Mutating a minibinder against a Bradyrhizobium Orf172 domain protein

The target is a bacteriophage T5 Orf172 DNA-binding domain-containing protein from Bradyrhizobium.

Target sequence: MEKFGPWVCPGVIDVGQLMDVVARDVAKAKANSREHVLWLFEGIKAAHAAWLKGHNLSGKALRRAGTPFSEAYDDVERWLAETAPPKPKRPKRGFVYVIGMVEDATAVKIGFATDVDDRRSTLQTSSHHTLKVLAVIKGTPAIEKELHRKFATDHIRGEWFRRTQAIEAFIAEVGNPL

Starting minibinder sequence: MSDLTPAERRSLRYALRILVNENGDPSEGFDARDGTPGEVRARLAALRQSNPNIRELFPSDDDLDELVEMILE

Predicted structure:
Amino acid sequence: MEKFGPWVCPGVIDVGQLMDVVARDVAKAKANSREHVLWLFEGIKAAHAAWLKGHNLSGKALRRAGTPFSEAYDDVERWLAETAPPKPKRPKRGFVYVIGMVEDATAVKIGFATDVDDRRSTLQTSSHHTLKVLAVIKGTPAIEKELHRKFATDHIRGEWFRRTQAIEAFIAEVGNPL
Amino acid sequence: MSDLTPAERRSLRYALRILVNENGDPSEGFDARDGTPGEVRARLAALRQSNPNIRELFPSDDDLDELVEMILE
Repeated sequence: MEKFGPWVCPGVIDVGQLMDVVARDVAKAKANSREHVLWLFEGIKAAHAAWLKGHNLSGKALRRAGTPFSEAYDDVERWLAETAPPKPKRPKRGFVYVIGMVEDATAVKIGFATDVDDRRSTLQTSSHHTLKVLAVIKGTPAIEKELHRKFATDHIRGEWFRRTQAIEAFIAEVGNPL
Repeated sequence: MSDLTPAERRSLRYALRILVNENGDPSEGFDARDGTPGEVRARLAALRQSNPNIRELFPSDDDLDELVEMILE
């Protein structure tokens, strides 16, 4: 019977104790299995998020107490990369999209989704601007990466780009075939 | 915030994305990675408004702008 007990983040912060607990439990998970490490990583991320909400420390002290999480993340990510099984041969298929804002034509979002209209609707629920799909290309996330690289000089932040003449030309060339 | 190491920045990004996604009705299915800068900022501001610890950690509007950049990275 395989089960990993719930990972319990200390409720009271002693930076040394926190660092010891995180390091100890990561080491135990590595010694057990890749599955245990994956499970623990998700638990550590969730505990970090909960800890940020619930902890009553100054911002400076909190940033220092966050060091065990950052060190553990880096260590776990490196270990997972080194122990990864052969990657799947078939990347996820879907659409690369360009979404603009009707009220603000200075920027566009270039992203990937398996259902573009559903993605636009989801984004719309949290946006004060009217979102419009300007271009759609069948493909994989690799095409999204290529577009982000191609338009890197137009990059603002995240998946957002200045709506330059280069991007406008791309939108006109591709269009939205529905 | 500019004084964070890359590892600290990554870990904070993971945690804040979880908090932003959970802020509000979970059935909405919001994903911070697909949000607009305005949508992410609004969720961060609401999170700060309702969480004393988050207010203490990120008190200024400059903090919110940096967090938006980090989350959307």

All structures and effects described here come from structure prediction, and none rests on a binding measurement.

The first variant, L12G/I18M, is predicted to bind worse than the starting design. Both mutations lie in the binder's first helix, where glycine removes a hydrophobic side chain and may loosen the helix, while methionine replaces a branched side chain with a flexible one. Neither sequence can be placed reliably on the target, so no contacts explain the difference. The starting sequence remains the working design.

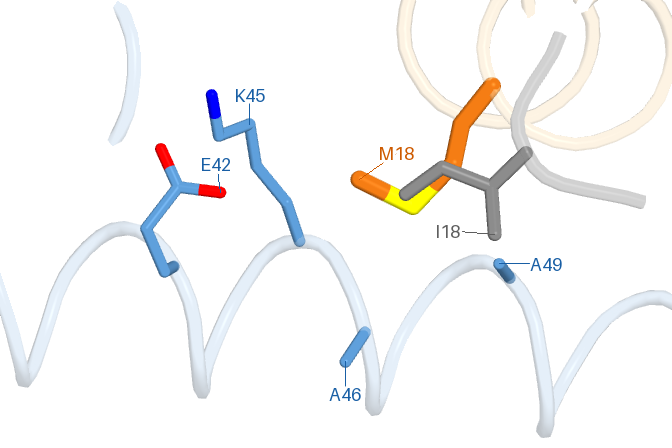
Binder mutation I18M, with the old side chain in gray, the new one in orange and target residues E42, K45, A46 and A49 in blue. Each close-up shows one of several predicted models, with close polar atoms joined by dashes; a bond that most other predictions lack is treated as absent in the text.

With L12Q/L19F, predicted affinity decreases. The first helix trades one leucine for a polar amide and another for a bulky aromatic ring. The binding mode is still uncertain, so the loss cannot be traced to either change, and both are dropped.

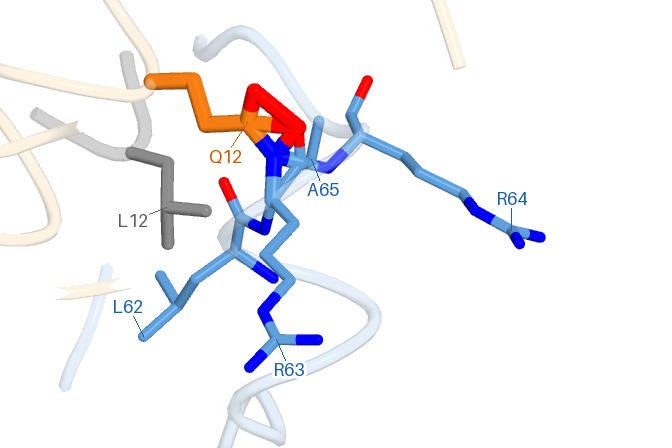
L12Q near target L62, R63, R64 and A65, with the old binder superposed on the new pose.

S11I/Y14H is inferior by the score to the working design. It replaces a small serine in the first helix with a branched hydrophobic residue, and the tyrosine one turn along with a smaller, more polar ring. Without a dependable model of the complex, the cause stays open.

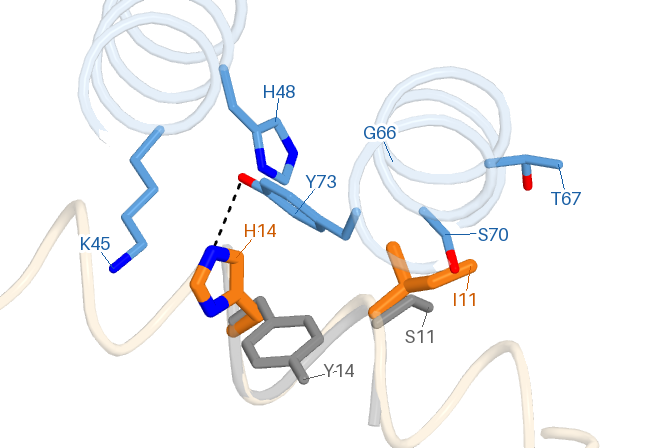
S11I and Y14H with target K45, H48, G66, T67, S70 and Y73, the old binder overlaid on the new pose.

The variant L19Y/E73K is expected to be a weaker binder. Tyrosine, like phenylalanine before it, puts a ring at binder position 19, and lysine reverses the side-chain charge at the binder's C-terminus. No reliable pose emerges to show what either does.

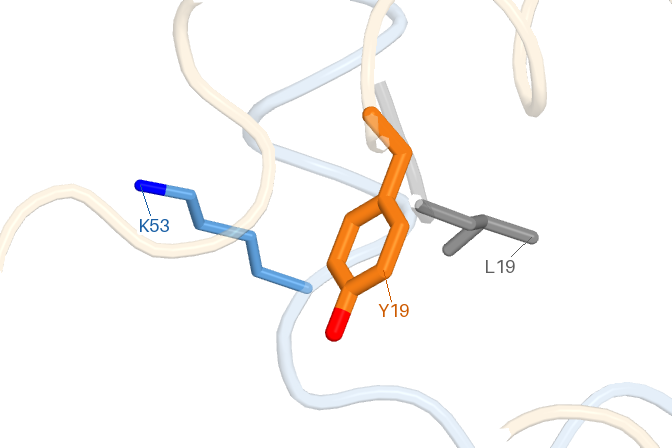
L19Y beside target K53, with the old binder superposed on the new pose.

S11V/E39S is predicted to bind more weakly than the working design. Valine adds a branched side chain to the first helix, and serine removes a negative charge from the second. The placement on the target is again too uncertain to interpret, and the starting sequence is kept.

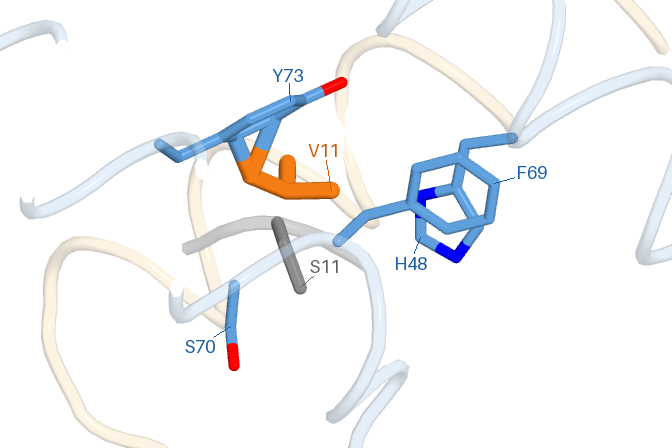
S11V with target H48, F69, S70 and Y73.

For E8H/I18V/D31E/L57M, predicted affinity increases greatly, and the binder now takes up a well-defined pose. V18, in the first helix, rests against target K45 and A49, and M57, in the third, lies against target L52. H8 only grazes target R63, G66, T67 and S70, while the loop residue E31 makes no consistent contact with the target.

A compact valine plausibly suits the surface formed by an alanine and the hydrocarbon stem of a lysine, and a flexible methionine can mold itself to a leucine. The four mutations arrive together, however, so none can take the credit alone. All are carried into the new working design.

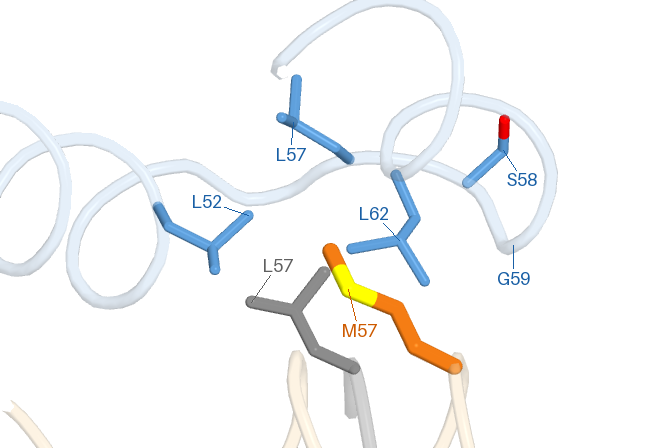
Binder L57M among target L52, L57, S58, G59 and L62.

A15M/S27N is predicted to bind far worse than this working design, and the defined pose is lost. Binder A15, in the first helix, sits against target H48 and A49, whereas the loop residue S27 has no lasting target contact. An alanine in direct contact implies that the two helices lie close together, so methionine probably lacks room, although the loop mutation may contribute.

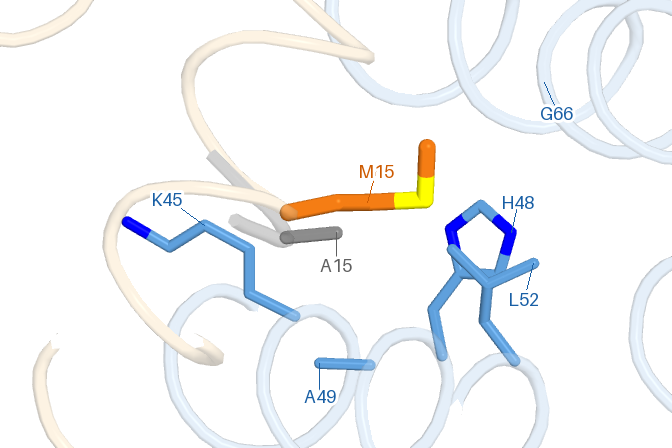
A15M with target K45, H48, A49, L52 and G66.

L12E/E22I is much inferior by the score. In the working design, binder L12 just brushes target H48, and E22, farther along the same helix, makes no regular contact. The variant has no reliable pose. Glycine, glutamine and glutamate at position 12 have now all appeared in losing variants, which suggests that hydrophobic bulk matters there, though those sparse contacts do not show why.

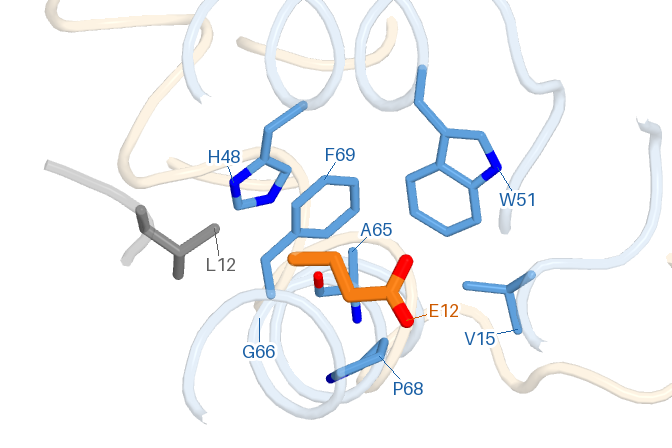
L12E with target V15, H48, W51, A65, G66, P68 and F69, the variant superposed on the earlier design's pose.

With A15L/D65N, predicted affinity decreases sharply. The fit of binder A15 against target H48 and A49 gives way to an uncertain complex, while D65, in the fourth helix, had no stable target contact to lose. Two larger residues at position 15, each paired with a different mutation off the interface, have now had the same result. That strengthens the inference that the space is alanine-sized.

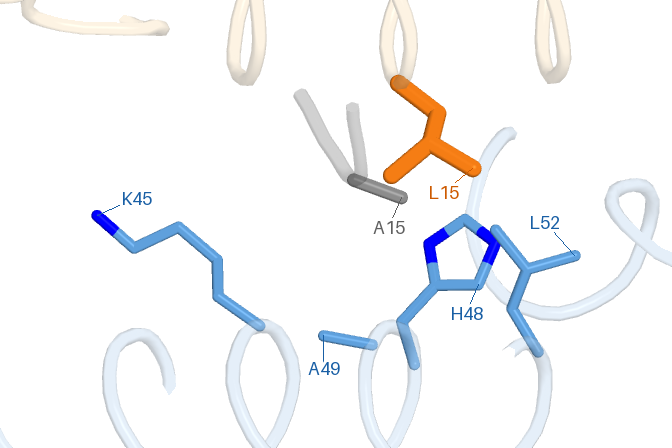
A15L with target K45, H48, A49 and L52.

N53L/V68L is expected to be a much weaker binder, and it cannot be placed with confidence. Binder N53, in the third helix, hydrogen-bonds to the backbone of target K53 and H55, where a helix runs into a loop. Leucine is similar in size but has no amide to make those bonds. Their loss is the likelier cause, since V68, in the fourth helix, does not consistently touch the target.

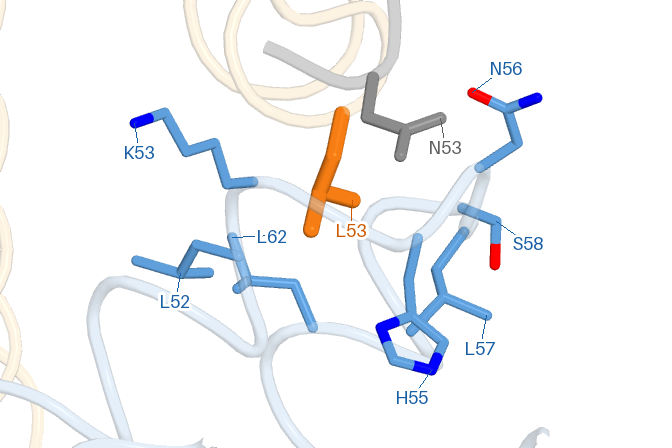
Binder N53L with target L52, K53, H55, N56, L57, S58 and L62.

R10E/S11L is predicted to bind far more weakly. In the working design, binder R10 forms salt bridges with target D74 and E77, hydrogen-bonds to the backbone of target S70 and leans on target Y73. Its neighbor S11 nestles against the same serine and tyrosine. The variant loses the defined pose. Glutamate would be repelled by the acidic pair, and leucine may crowd a tight spot, as isoleucine and valine might have done earlier. Either change could be responsible.

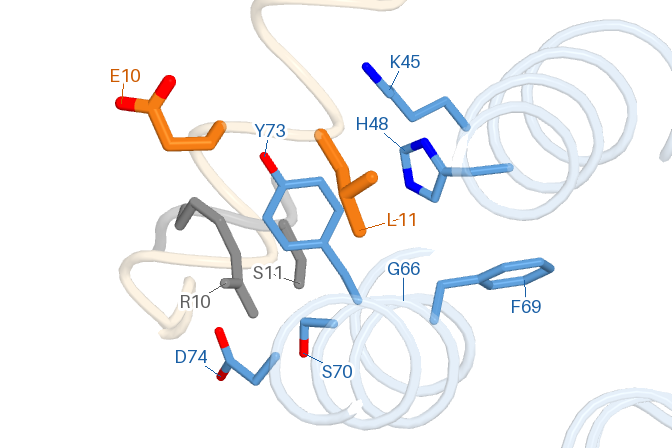
S11L and R10E with target K45, H48, G66, F69, S70, Y73 and D74.

The variant H8E/R10K is superior by the score and becomes the working design. Binder position 8 returns to its original glutamate, exchanging faint contacts with target R63, G66, T67 and S70 for a faint one with target R64. K10 keeps the salt bridges to target D74 and E77 but lacks arginine's contacts with S70 and Y73.

Positive charge therefore seems to be what matters most at position 10. Glutamate may suit the nearby target arginines better than histidine does, but the contacts do not clearly explain the gain. The reversal also shows that H8 is not needed to keep a defined pose.

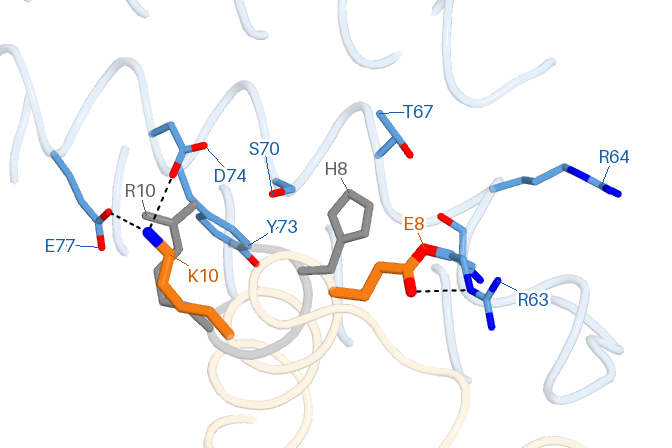
R10K and H8E with target R63, R64, T67, S70, Y73, D74 and E77.

Predicted affinity decreases steeply with L19I/M57V. Isoleucine at binder position 19 still lies against target A49 and K53, as leucine did. At position 57, methionine reached both target L52 and L62, while valine only skims L62. The pose shifts, and binder N53 loses its hydrogen bonds to the backbone of target K53 and H55, along with its packing against H55. Valine may be too short to hold the third helix in place, though the altered branching at position 19 could also move the binder.

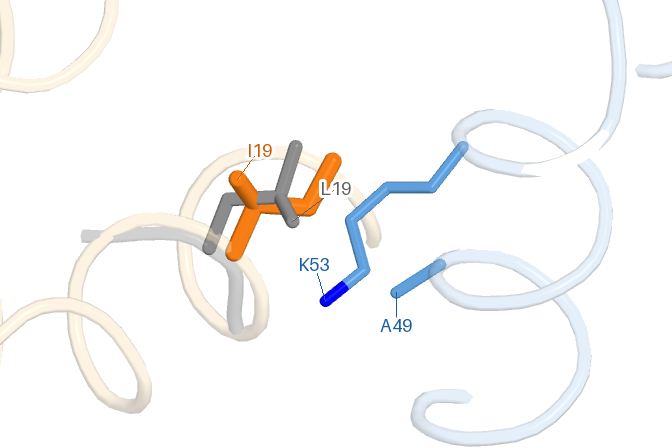
L19I with target A49 and K53, the old binder overlaid on the new pose.

Y14R/N53V is predicted to bind much worse than the working design. Binder Y14 lies among target F41, K45, Y73 and E77 and hydrogen-bonds to E77. In the variant, which adopts a different pose, R14 touches target Y73 and forms salt bridges with D74 and E77, but no longer meets F41 or K45. V53 rests on target S58, without asparagine's backbone hydrogen bonds. The new salt bridges apparently cannot make up for losing both the aromatic ring and the amide.

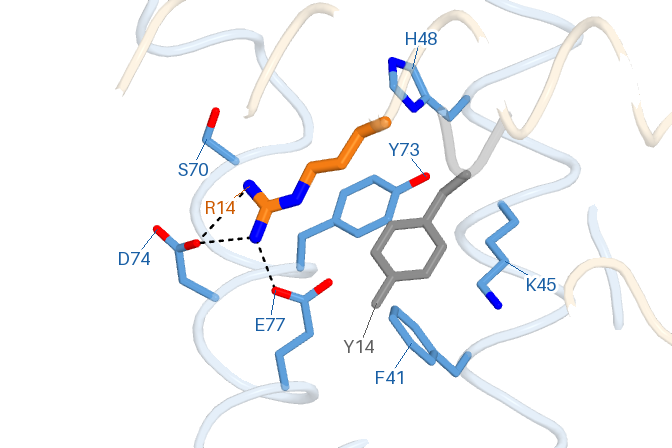
Y14R with target F41, K45, H48, S70, Y73, D74 and E77.

E8I/L72F is far inferior by the score and has no dependable pose. Binder E8 only grazed target R64, and L72, in the fourth helix, had no persistent target contact, so the contacts say little about so large a drop. Isoleucine may be ill suited to a polar edge that accepts glutamate or histidine, or phenylalanine may disturb the binder's own fold.

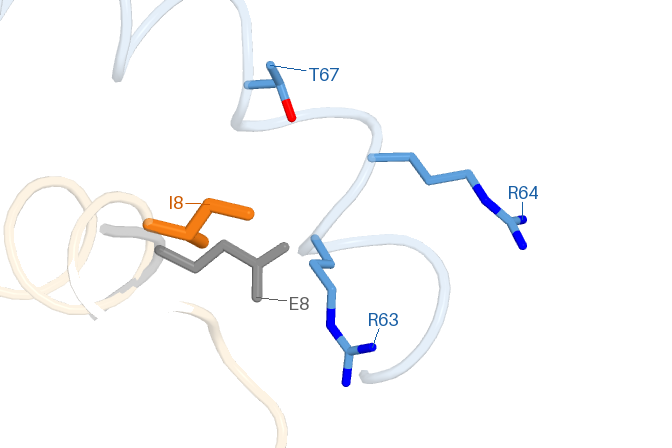
E8I with target R63, R64 and T67, the variant superposed on the earlier design's pose.

L44A/M70I is predicted to bind more tightly, and both mutations are kept. They lie in the binder's second and fourth helices, and neither position holds a steady contact with the target before or after. The interface changes elsewhere. Binder L12 now packs against target L52, and binder N53 trades its hydrogen bond to the backbone of target K53 for one to L52, while its packing moves from target H55 to L62. The mutations may adjust how the binder's helices sit together, but that is an inference, and their effects cannot be separated.

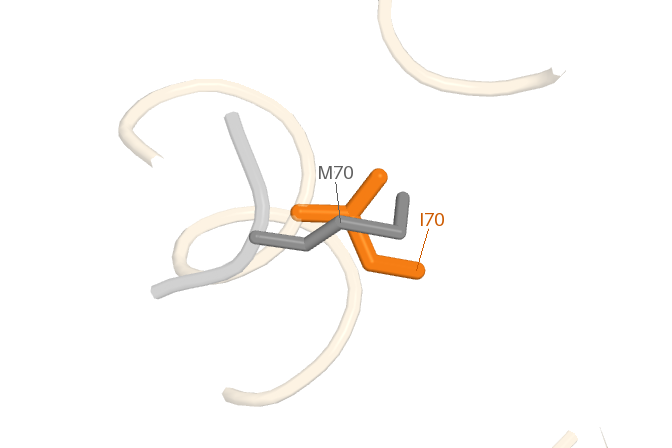
M70I, with the old binder superposed on the new pose and no target residue near enough to be drawn.

This variant is the best design overall. It carries R10K/I18V/D31E/L44A/L57M/M70I, has a confidently modelled interface and is expected to be a much stronger binder than the starting design.

Final sequence: MSDLTPAERKSLRYALRVLVNENGDPSEGFEARDGTPGEVRARAAALRQSNPNIREMFPSDDDLDELVEIILE

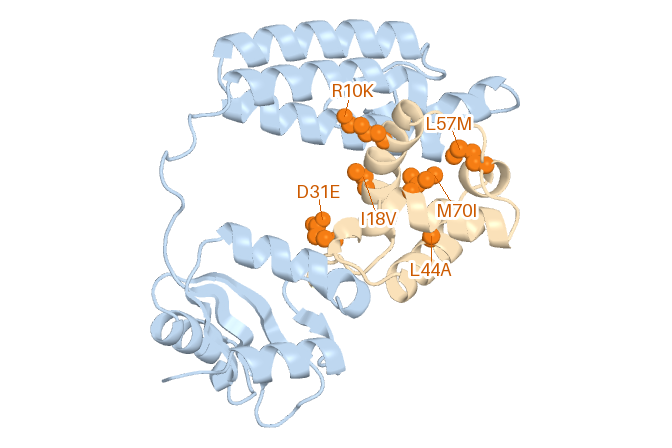
The final complex, with the target in pale blue, the binder in pale orange and side chains that differ from the start as orange spheres.

Against this target, the predictions favor a binder whose first helix fits closely, with small residues at the tightest points: S11 against target G66, S70 and Y73, and A15 against target H48 and A49. Hydrophobic side chains surround them, with L12 on target L52, A65 and G66, V18 on K45 and A49, and L19 on A49 and K53. Tyrosine at binder position 14 supplies both a ring for the target's F41 and Y73 and a hydrogen bond to E77.

The modelled interface also favors complementary polar groups: a positive residue at binder position 10 for target D74 and E77, with D3 pairing with target R63 and E8 hydrogen-bonding to target T67. In the third helix, the preference is for asparagine at position 53, bonded to the backbone of target L52 and H55, and a long hydrophobic side chain at 57, against target L62.

Because mutations were always tested in combination, each preference is an inference. The predictions argue against enlarging binder positions 11 or 15, making 12 polar or glycine, putting a negative charge at 10, replacing Y14 or L19, placing hydrophobic residues at 8 or 53, and shortening 57 to valine.